Researcher: This site on a bacterial O-acetyl-ADP-ribose deacetylase poses a chemical problem: how can a compact helical binder cover loops rich in aromatic and aliphatic side chains while accommodating their polar backbone and nearby arginines?

The target is: MAAPTVELVAGDLLKQPVDVIVNSWNRNFIPWWLLLPQGVSGAIKRHAGTAPFRELSRAGIMPLGSAVLTSAGRLHFRGIIHVAGINLCWLASEYSIRQSTRNAVQLAVQQGFCSMGIPLIGAGSGGFPAERARLLILDELAQLKLKSPILVKVVTFAPEK

The starting 63-residue minibinder is: MSESEKELLKDAVTEVLMFFLRRNGIDSVTPEEIRAGMDEDDENFEIALRNALAILAEEAAQQ

In silico complex, binder last:
Amino acid sequence: MAAPTVELVAGDLLKQPVDVIVNSWNRNFIPWWLLLPQGVSGAIKRHAGTAPFRELSRAGIMPLGSAVLTSAGRLHFRGIIHVAGINLCWLASEYSIRQSTRNAVQLAVQQGFCSMGIPLIGAGSGGFPAERARLLILDELAQLKLKSPILVKVVTFAPEK
Amino acid sequence: MSESEKELLKDAVTEVLMFFLRRNGIDSVTPEEIRAGMDEDDENFEIALRNALAILAEEAAQQ
Repeated sequence: MAAPTVELVAGDLLKQPVDVIVNSWNRNFIPWWLLLPQGVSGAIKRHAGTAPFRELSRAGIMPLGSAVLTSAGRLHFRGIIHVAGINLCWLASEYSIRQSTRNAVQLAVQQGFCSMGIPLIGAGSGGFPAERARLLILDELAQLKLKSPILVKVVTFAPEK
Repeated sequence: MSESEKELLKDAVTEVLMFFLRRNGIDSVTPEEIRAGMDEDDENFEIALRNALAILAEEAAQQ
């Protein structure tokens, strides 16, 4: 049983050479055919297309902090893990950030993925301070005891360059 | 359910979804976009209805 290997990356989540990426999602309240606002989920939808979100619609409303795996659509990842990181009022919390992180990594290990990219869950549209979200994610990752090794890239947005 | 009742329900679903989106700062979606998906496919209507009902249930629980 081991903690994941963690790497801090400033860059574009969608360009990381990993098996799977995490979508910082809501509790799945938005119908799949709607174009999402800015941020990680919008970028994923624009580049992956609607197929992952059609798949996600079949999961129904997600409990806060839960994780669901879909295909990556037009992206060349092995999948996308969507986490319910914000509540009905579009707010993240320490609970939702920790549970989303834990559940996403555990699902990735369960599915046999060896690497994953994770954004700052709860930051941005979730209203949670980015530095604090990062610390919560890193702390939760350090506490995990996993049956197999995985590289987790914690990716902070860095425009161009 | 009659076609006229279904149309009224789609309007209501649209309003619930617009309420949720606007409250959460999502201004890029129009009622016409929400409605178009529901009109295209009954499965989409079921999805939107499920989502609207979940929003309303969560709002009621927070009162």

Modeller: All structures and binding effects here are predictions, with no binder made or tested. Initially, binder helix 1 lies against target F29, P31, L88 and W90, and helix 2 meets W33 and L34. Helix 3 runs from target W32 past F29 to a salt bridge with R27.

Researcher: What happens with N44L, in binder helix 3?

Modeller: Predicted binding is reduced. N44 hydrogen-bonds to target W32 and rests against W32 and W33, whereas the leucine variant has no reliable bound arrangement. Leucine cannot supply that side-chain bond, which may explain the loss. The starting design remains the current lead.

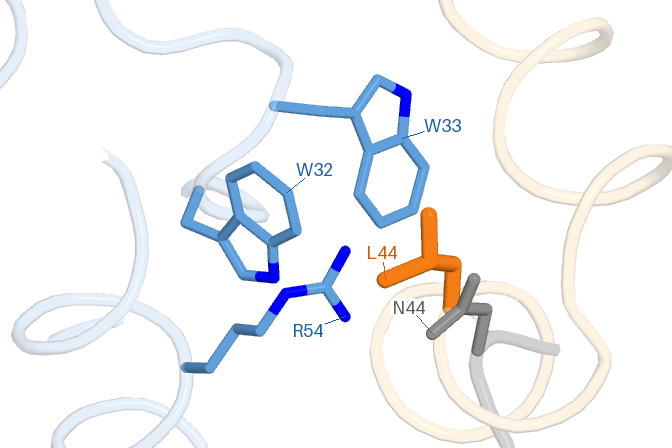
Binder edit N44L near target W32, W33 and R54, with the old side chain gray, the new one orange and target residues blue. Here and below, any dashes link polar atoms that lie close in one sampled model; the text counts only contacts that most of the models share.

Researcher: And Q62M, near the end of helix 3?

Modeller: Predicted binding is unchanged. Glutamine only grazes target L88, while methionine settles against C89. That nonpolar contact brings no evident benefit, so Q62 stays.

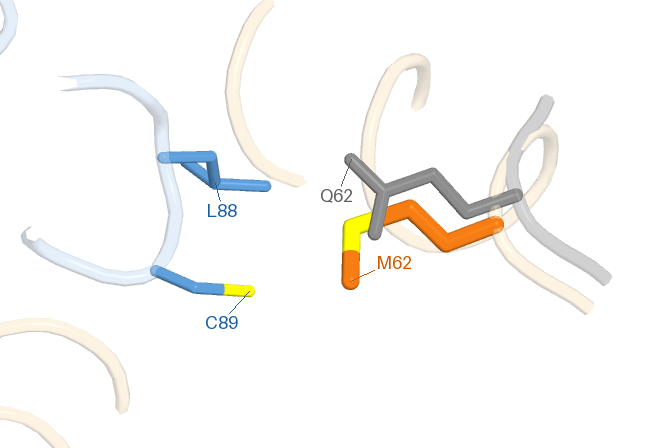
Binder edit Q62M beside target L88 and C89.

Researcher: What about Q62N at the same position?

Modeller: Again, predicted affinity holds level. The shorter amide makes no lasting target contact. With both replacements neutral, this position appears peripheral, and the current lead stands.

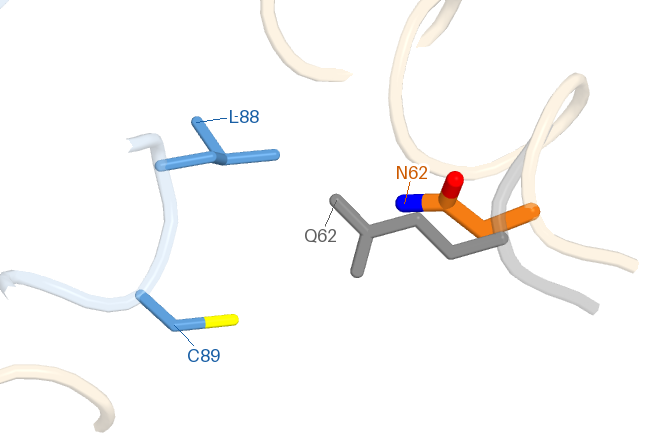
Binder edit Q62N with target L88 and C89.

Researcher: How does M38N in helix 2 fare together with R50L in helix 3?

Modeller: Predicted binding is much weaker, and both edits are dropped. M38 lies against target W33 and R50 brushes S57, but the variant cannot be placed on the target with confidence. A small polar amide may cover tryptophan poorly, though this trial cannot separate that from the loss of arginine.

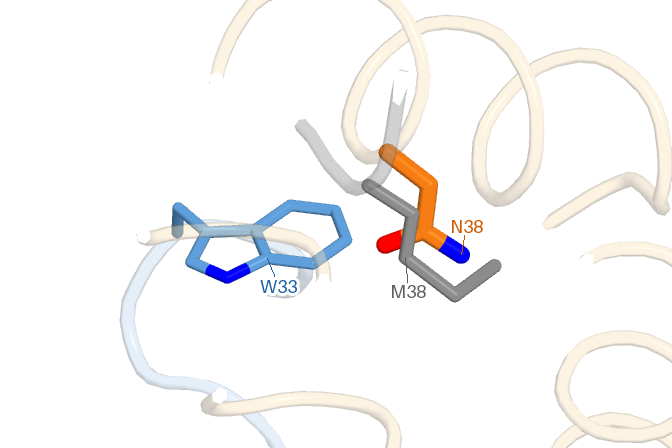
Binder edit M38N beside target W33.

Researcher: What does L17Y do in helix 1?

Modeller: Predicted binding is improved, and this becomes the current lead. Tyrosine keeps leucine's contact with target P31 and adds a hydrogen bond to the F29 backbone. A ring with a polar tip plausibly suits a loop offering both proline and exposed backbone. Meanwhile, binder N51 loses its own bond to F29 and meets I61, and binder I34 and A48 lose packing against L34 and W33, respectively.

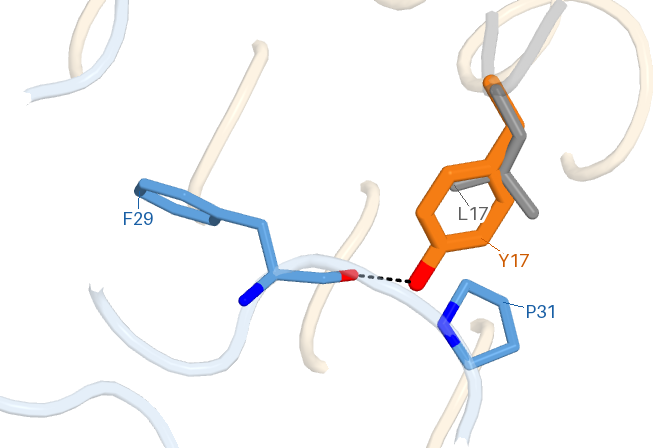
Binder edit L17Y with target F29 and P31.

Researcher: How about E32A in helix 2 with I55V in helix 3?

Modeller: The pair is expected to enhance affinity, and both carry forward. Position 32 has no persistent target contact either way. Valine retains isoleucine's contact with target F29 and adds L88, while binder Y17 now leans on F29 too. The smaller side chain may let these surfaces nest better, but neither edit can be credited separately.

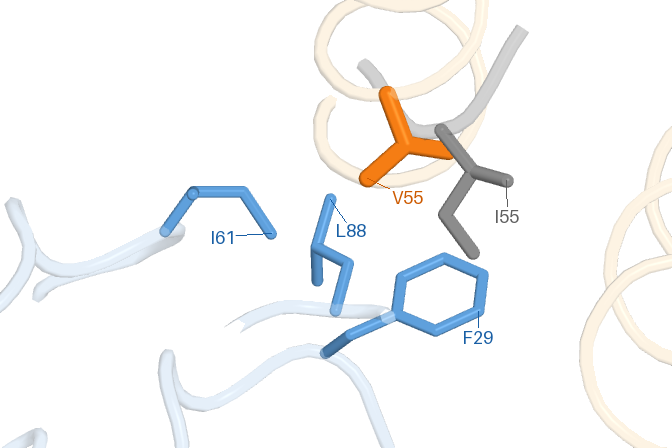
Binder edit I55V among target F29, I61 and L88.

Researcher: What comes of N24G, at the end of helix 1?

Modeller: Predicted affinity increases, so glycine joins the current lead. By this stage, N24 hydrogen-bonds to the target L88 backbone and sits against C89 and W90. Glycine only skims those residues, while binder A54 gains contact with I61. The lost contacts do not explain a gain; glycine may relieve crowding or ease the turn out of the helix.

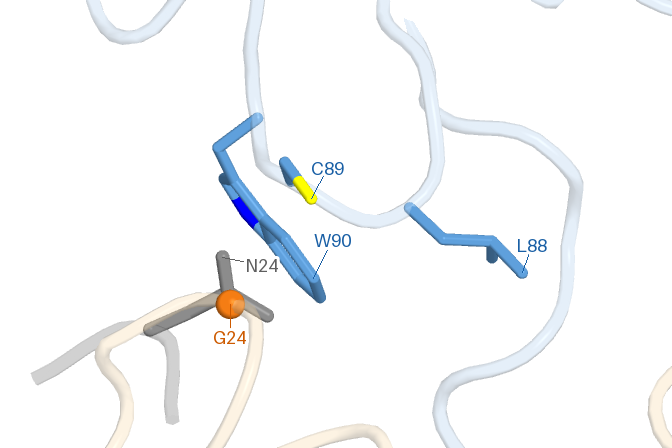
Binder edit N24G beside target L88, C89 and W90.

Researcher: And M38L, in helix 2?

Modeller: Predicted binding is stronger, and the edit is kept. Both side chains lie against target W33, and binder Y17 loses its bond to the F29 backbone, so the contacts offer no clear explanation. Leucine is less flexible than methionine and may cover the indole ring at a lower entropic cost.

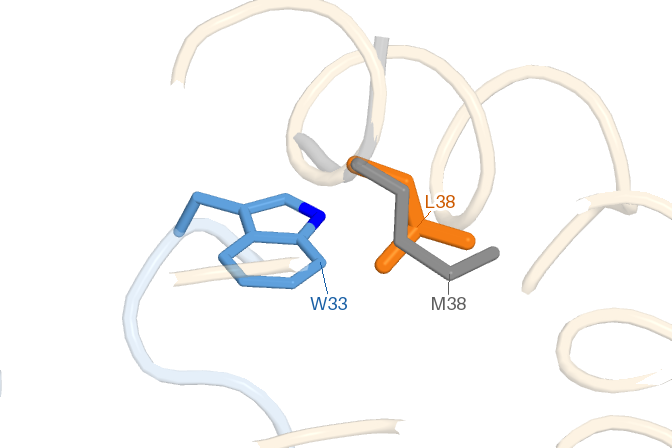
Binder edit M38L against target W33.

Researcher: What is the effect of F20Y, in helix 1?

Modeller: It leaves predicted binding unchanged. Phenylalanine rests on target F29; tyrosine also reaches L88 and makes a hydrogen bond involving backbone with W90. Binder L21 loses contact with F29, perhaps offsetting those additions. The current lead keeps F20.

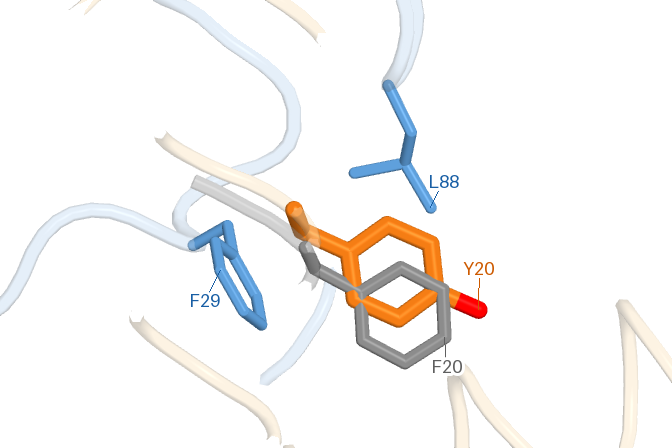
Binder edit F20Y with target F29 and L88.

Researcher: What does G24N do, restoring the original residue?

Modeller: Predicted affinity decreases, so glycine stays. Asparagine replaces glycine's glancing contacts with the bond to the target L88 backbone and packing against C89 and W90. This agrees with the earlier comparison: a hydrogen bond need not repay the cost of accommodating its side chain.

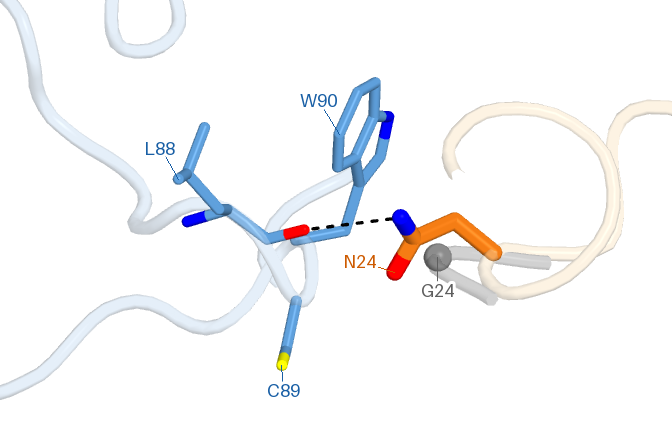
Binder edit G24N beside target L88, C89 and W90.

Researcher: How do F19E and F20Y fare together in helix 1?

Modeller: Predicted binding is improved, and both enter the current lead. Neither residue at 19 holds a target contact. Y20 extends the phenylalanine's coverage from target F29 to L88 and W90, with the backbone hydrogen bond to W90. Binder V16 gains F29, and R23 bonds to the L88 backbone and meets C89, while binder L21 and I34 lose packing against F29 and L34, respectively.

Since F20Y alone is neutral, F19E matters in this pairing. Glutamate may suit a position away from the target better than an aromatic ring, or may help orient R23 one helical turn along.

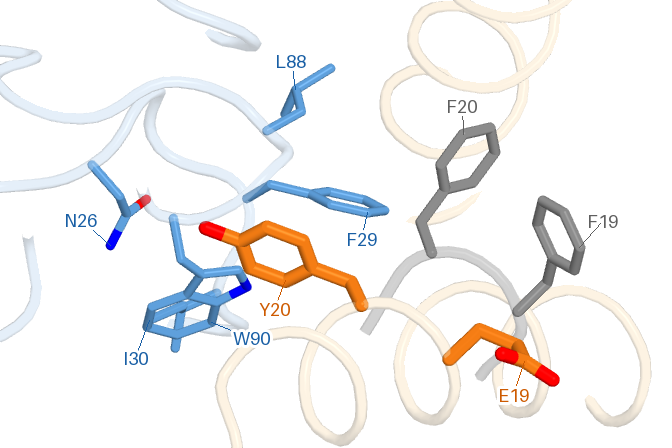
Binder edits F19E and F20Y with target N26, F29, I30, L88 and W90.

Researcher: What if Y20F is applied, with E19 in place?

Modeller: That is expected to reduce affinity, so Y20 remains. Phenylalanine preserves the contacts with target F29, L88 and W90, including the backbone bond, which therefore needs no hydroxyl. However, binder R23 loses its packing against C89 and W90, while L21 gains L36. Tyrosine may help indirectly here, and the preceding gain seems to depend on both edits.

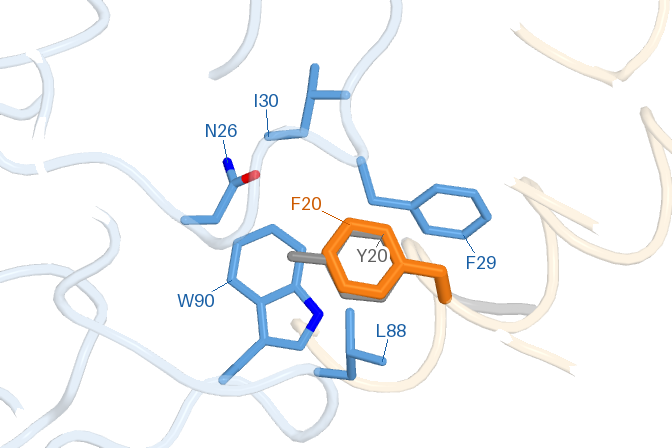
Binder edit Y20F with target N26, F29, I30, L88 and W90.

Researcher: What about D41T, in the loop before helix 3, combined with N44L?

Modeller: Predicted affinity decreases sharply, and neither is retained. D41 lightly touches target R54, which threonine does not hold. Leucine still lies against W32 and W33 but lacks asparagine's hydrogen bond. Binder R23 also loses its contacts with L88, C89 and W90, although R50 gains a bond to the S57 backbone. The result fits the earlier N44L trial, but removing a negative charge near an arginine may contribute too.

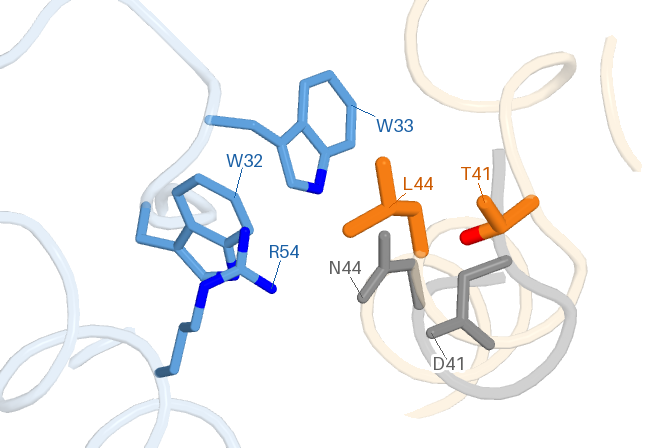
Binder edits D41T and N44L near target W32, W33 and R54.

Researcher: And Y17L together with Y20F, both in helix 1?

Modeller: Predicted binding is essentially unchanged, so the current lead keeps its tyrosines. Leucine covers target F29 and P31 as Y17 does, and phenylalanine preserves Y20's contacts. Binder I34 regains L34, and A52 meets F29. Because Y20F alone lowers predicted affinity, leucine apparently compensates, suggesting that these positions around F29 influence each other.

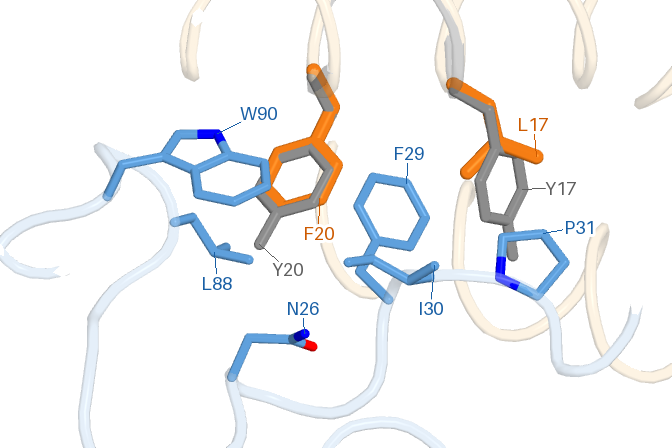
Binder edits Y17L and Y20F with target N26, F29, I30, P31, L88 and W90.

Researcher: What does E59A do, in helix 3?

Modeller: Predicted binding is weaker, so E59 is retained. Glutamate makes only marginal contact with target L88, and alanine has no stable contact. Binder R23 also loses its bond to the L88 backbone, so the glutamate may help position that arginine.

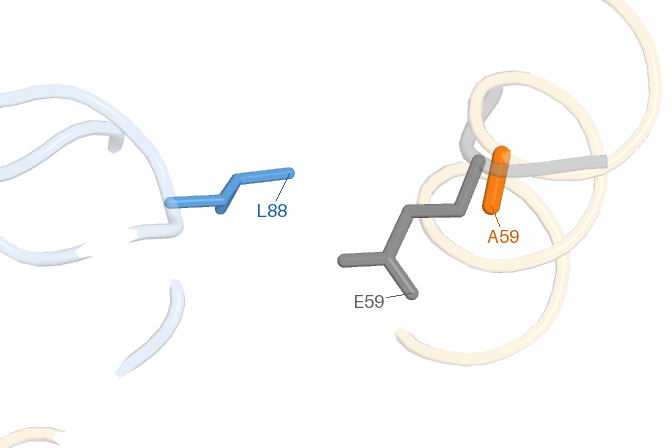
Binder edit E59A near target L88.

Researcher: How does I34M fare, in helix 2?

Modeller: Predicted affinity stays about the same, and I34 is kept. Both residues make a backbone hydrogen bond with target W33. Methionine adds packing against P31 and W33, but its flexibility may cancel the benefit.

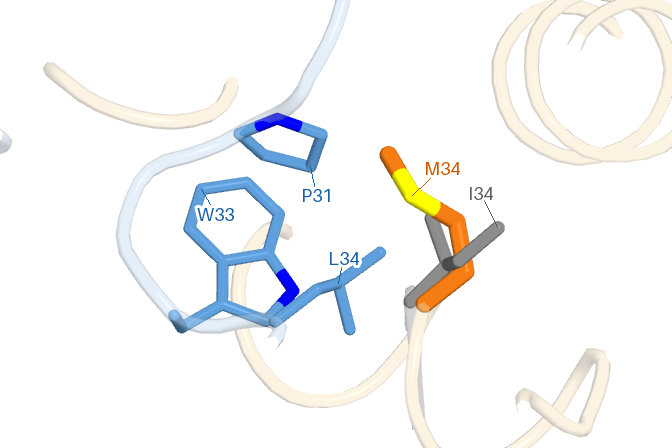
Binder edit I34M among target P31, W33 and L34.

Researcher: Which design comes out best overall?

Modeller: The one carrying L17Y, F19E, F20Y, N24G, E32A, M38L and I55V. Its predicted binding is far stronger than the start's, and its interface is modelled with confidence.

Its sequence is: MSESEKELLKDAVTEVYMEYLRRGGIDSVTPAEIRAGLDEDDENFEIALRNALAVLAEEAAQQ

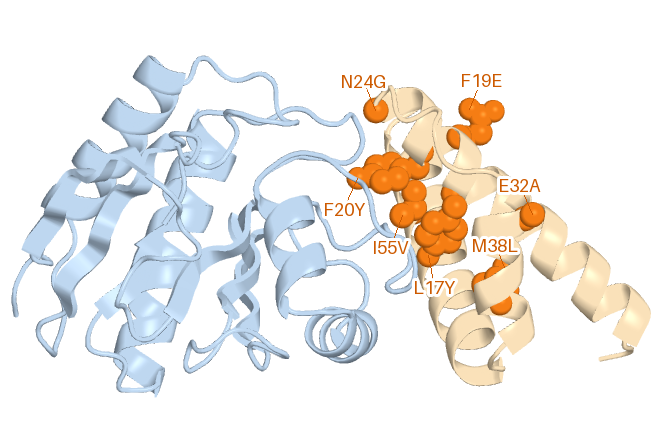
The final complex, with the target pale blue, the binder pale orange and side chains that differ from the start as orange spheres.

Researcher: What does this target want from a binder?

Modeller: The predictions favor a largely nonpolar cradle around target F29, formed by binder V16, Y17, Y20 and V55, with N51 alongside. Tyrosines at 17 and 20 suit it, though leucine and phenylalanine together do about as well. Binder Y20, R23 and I26 cover target W90, and R23 bonds to the L88 backbone. Glycine is preferred to asparagine at 24.

Around target W32 and W33, the predictions favor leucine at binder 38, a hydrogen-bonding asparagine at 44, and backbone bonds from E33 and I34. Binder E43 and E58 form salt bridges with target R58 and R27, although no trial probes them. Glutamates at binder 19 and 59 appear to help indirectly.

The predictions argue against N44L, alone or with D41T, against M38N with R50L, and against E59A or Y20F alone in this design. Added nonpolar contact at binder 34 or 62 brings no predicted gain, so even on this hydrophobic site, fit and well-placed polar groups appear to matter more than extra coverage.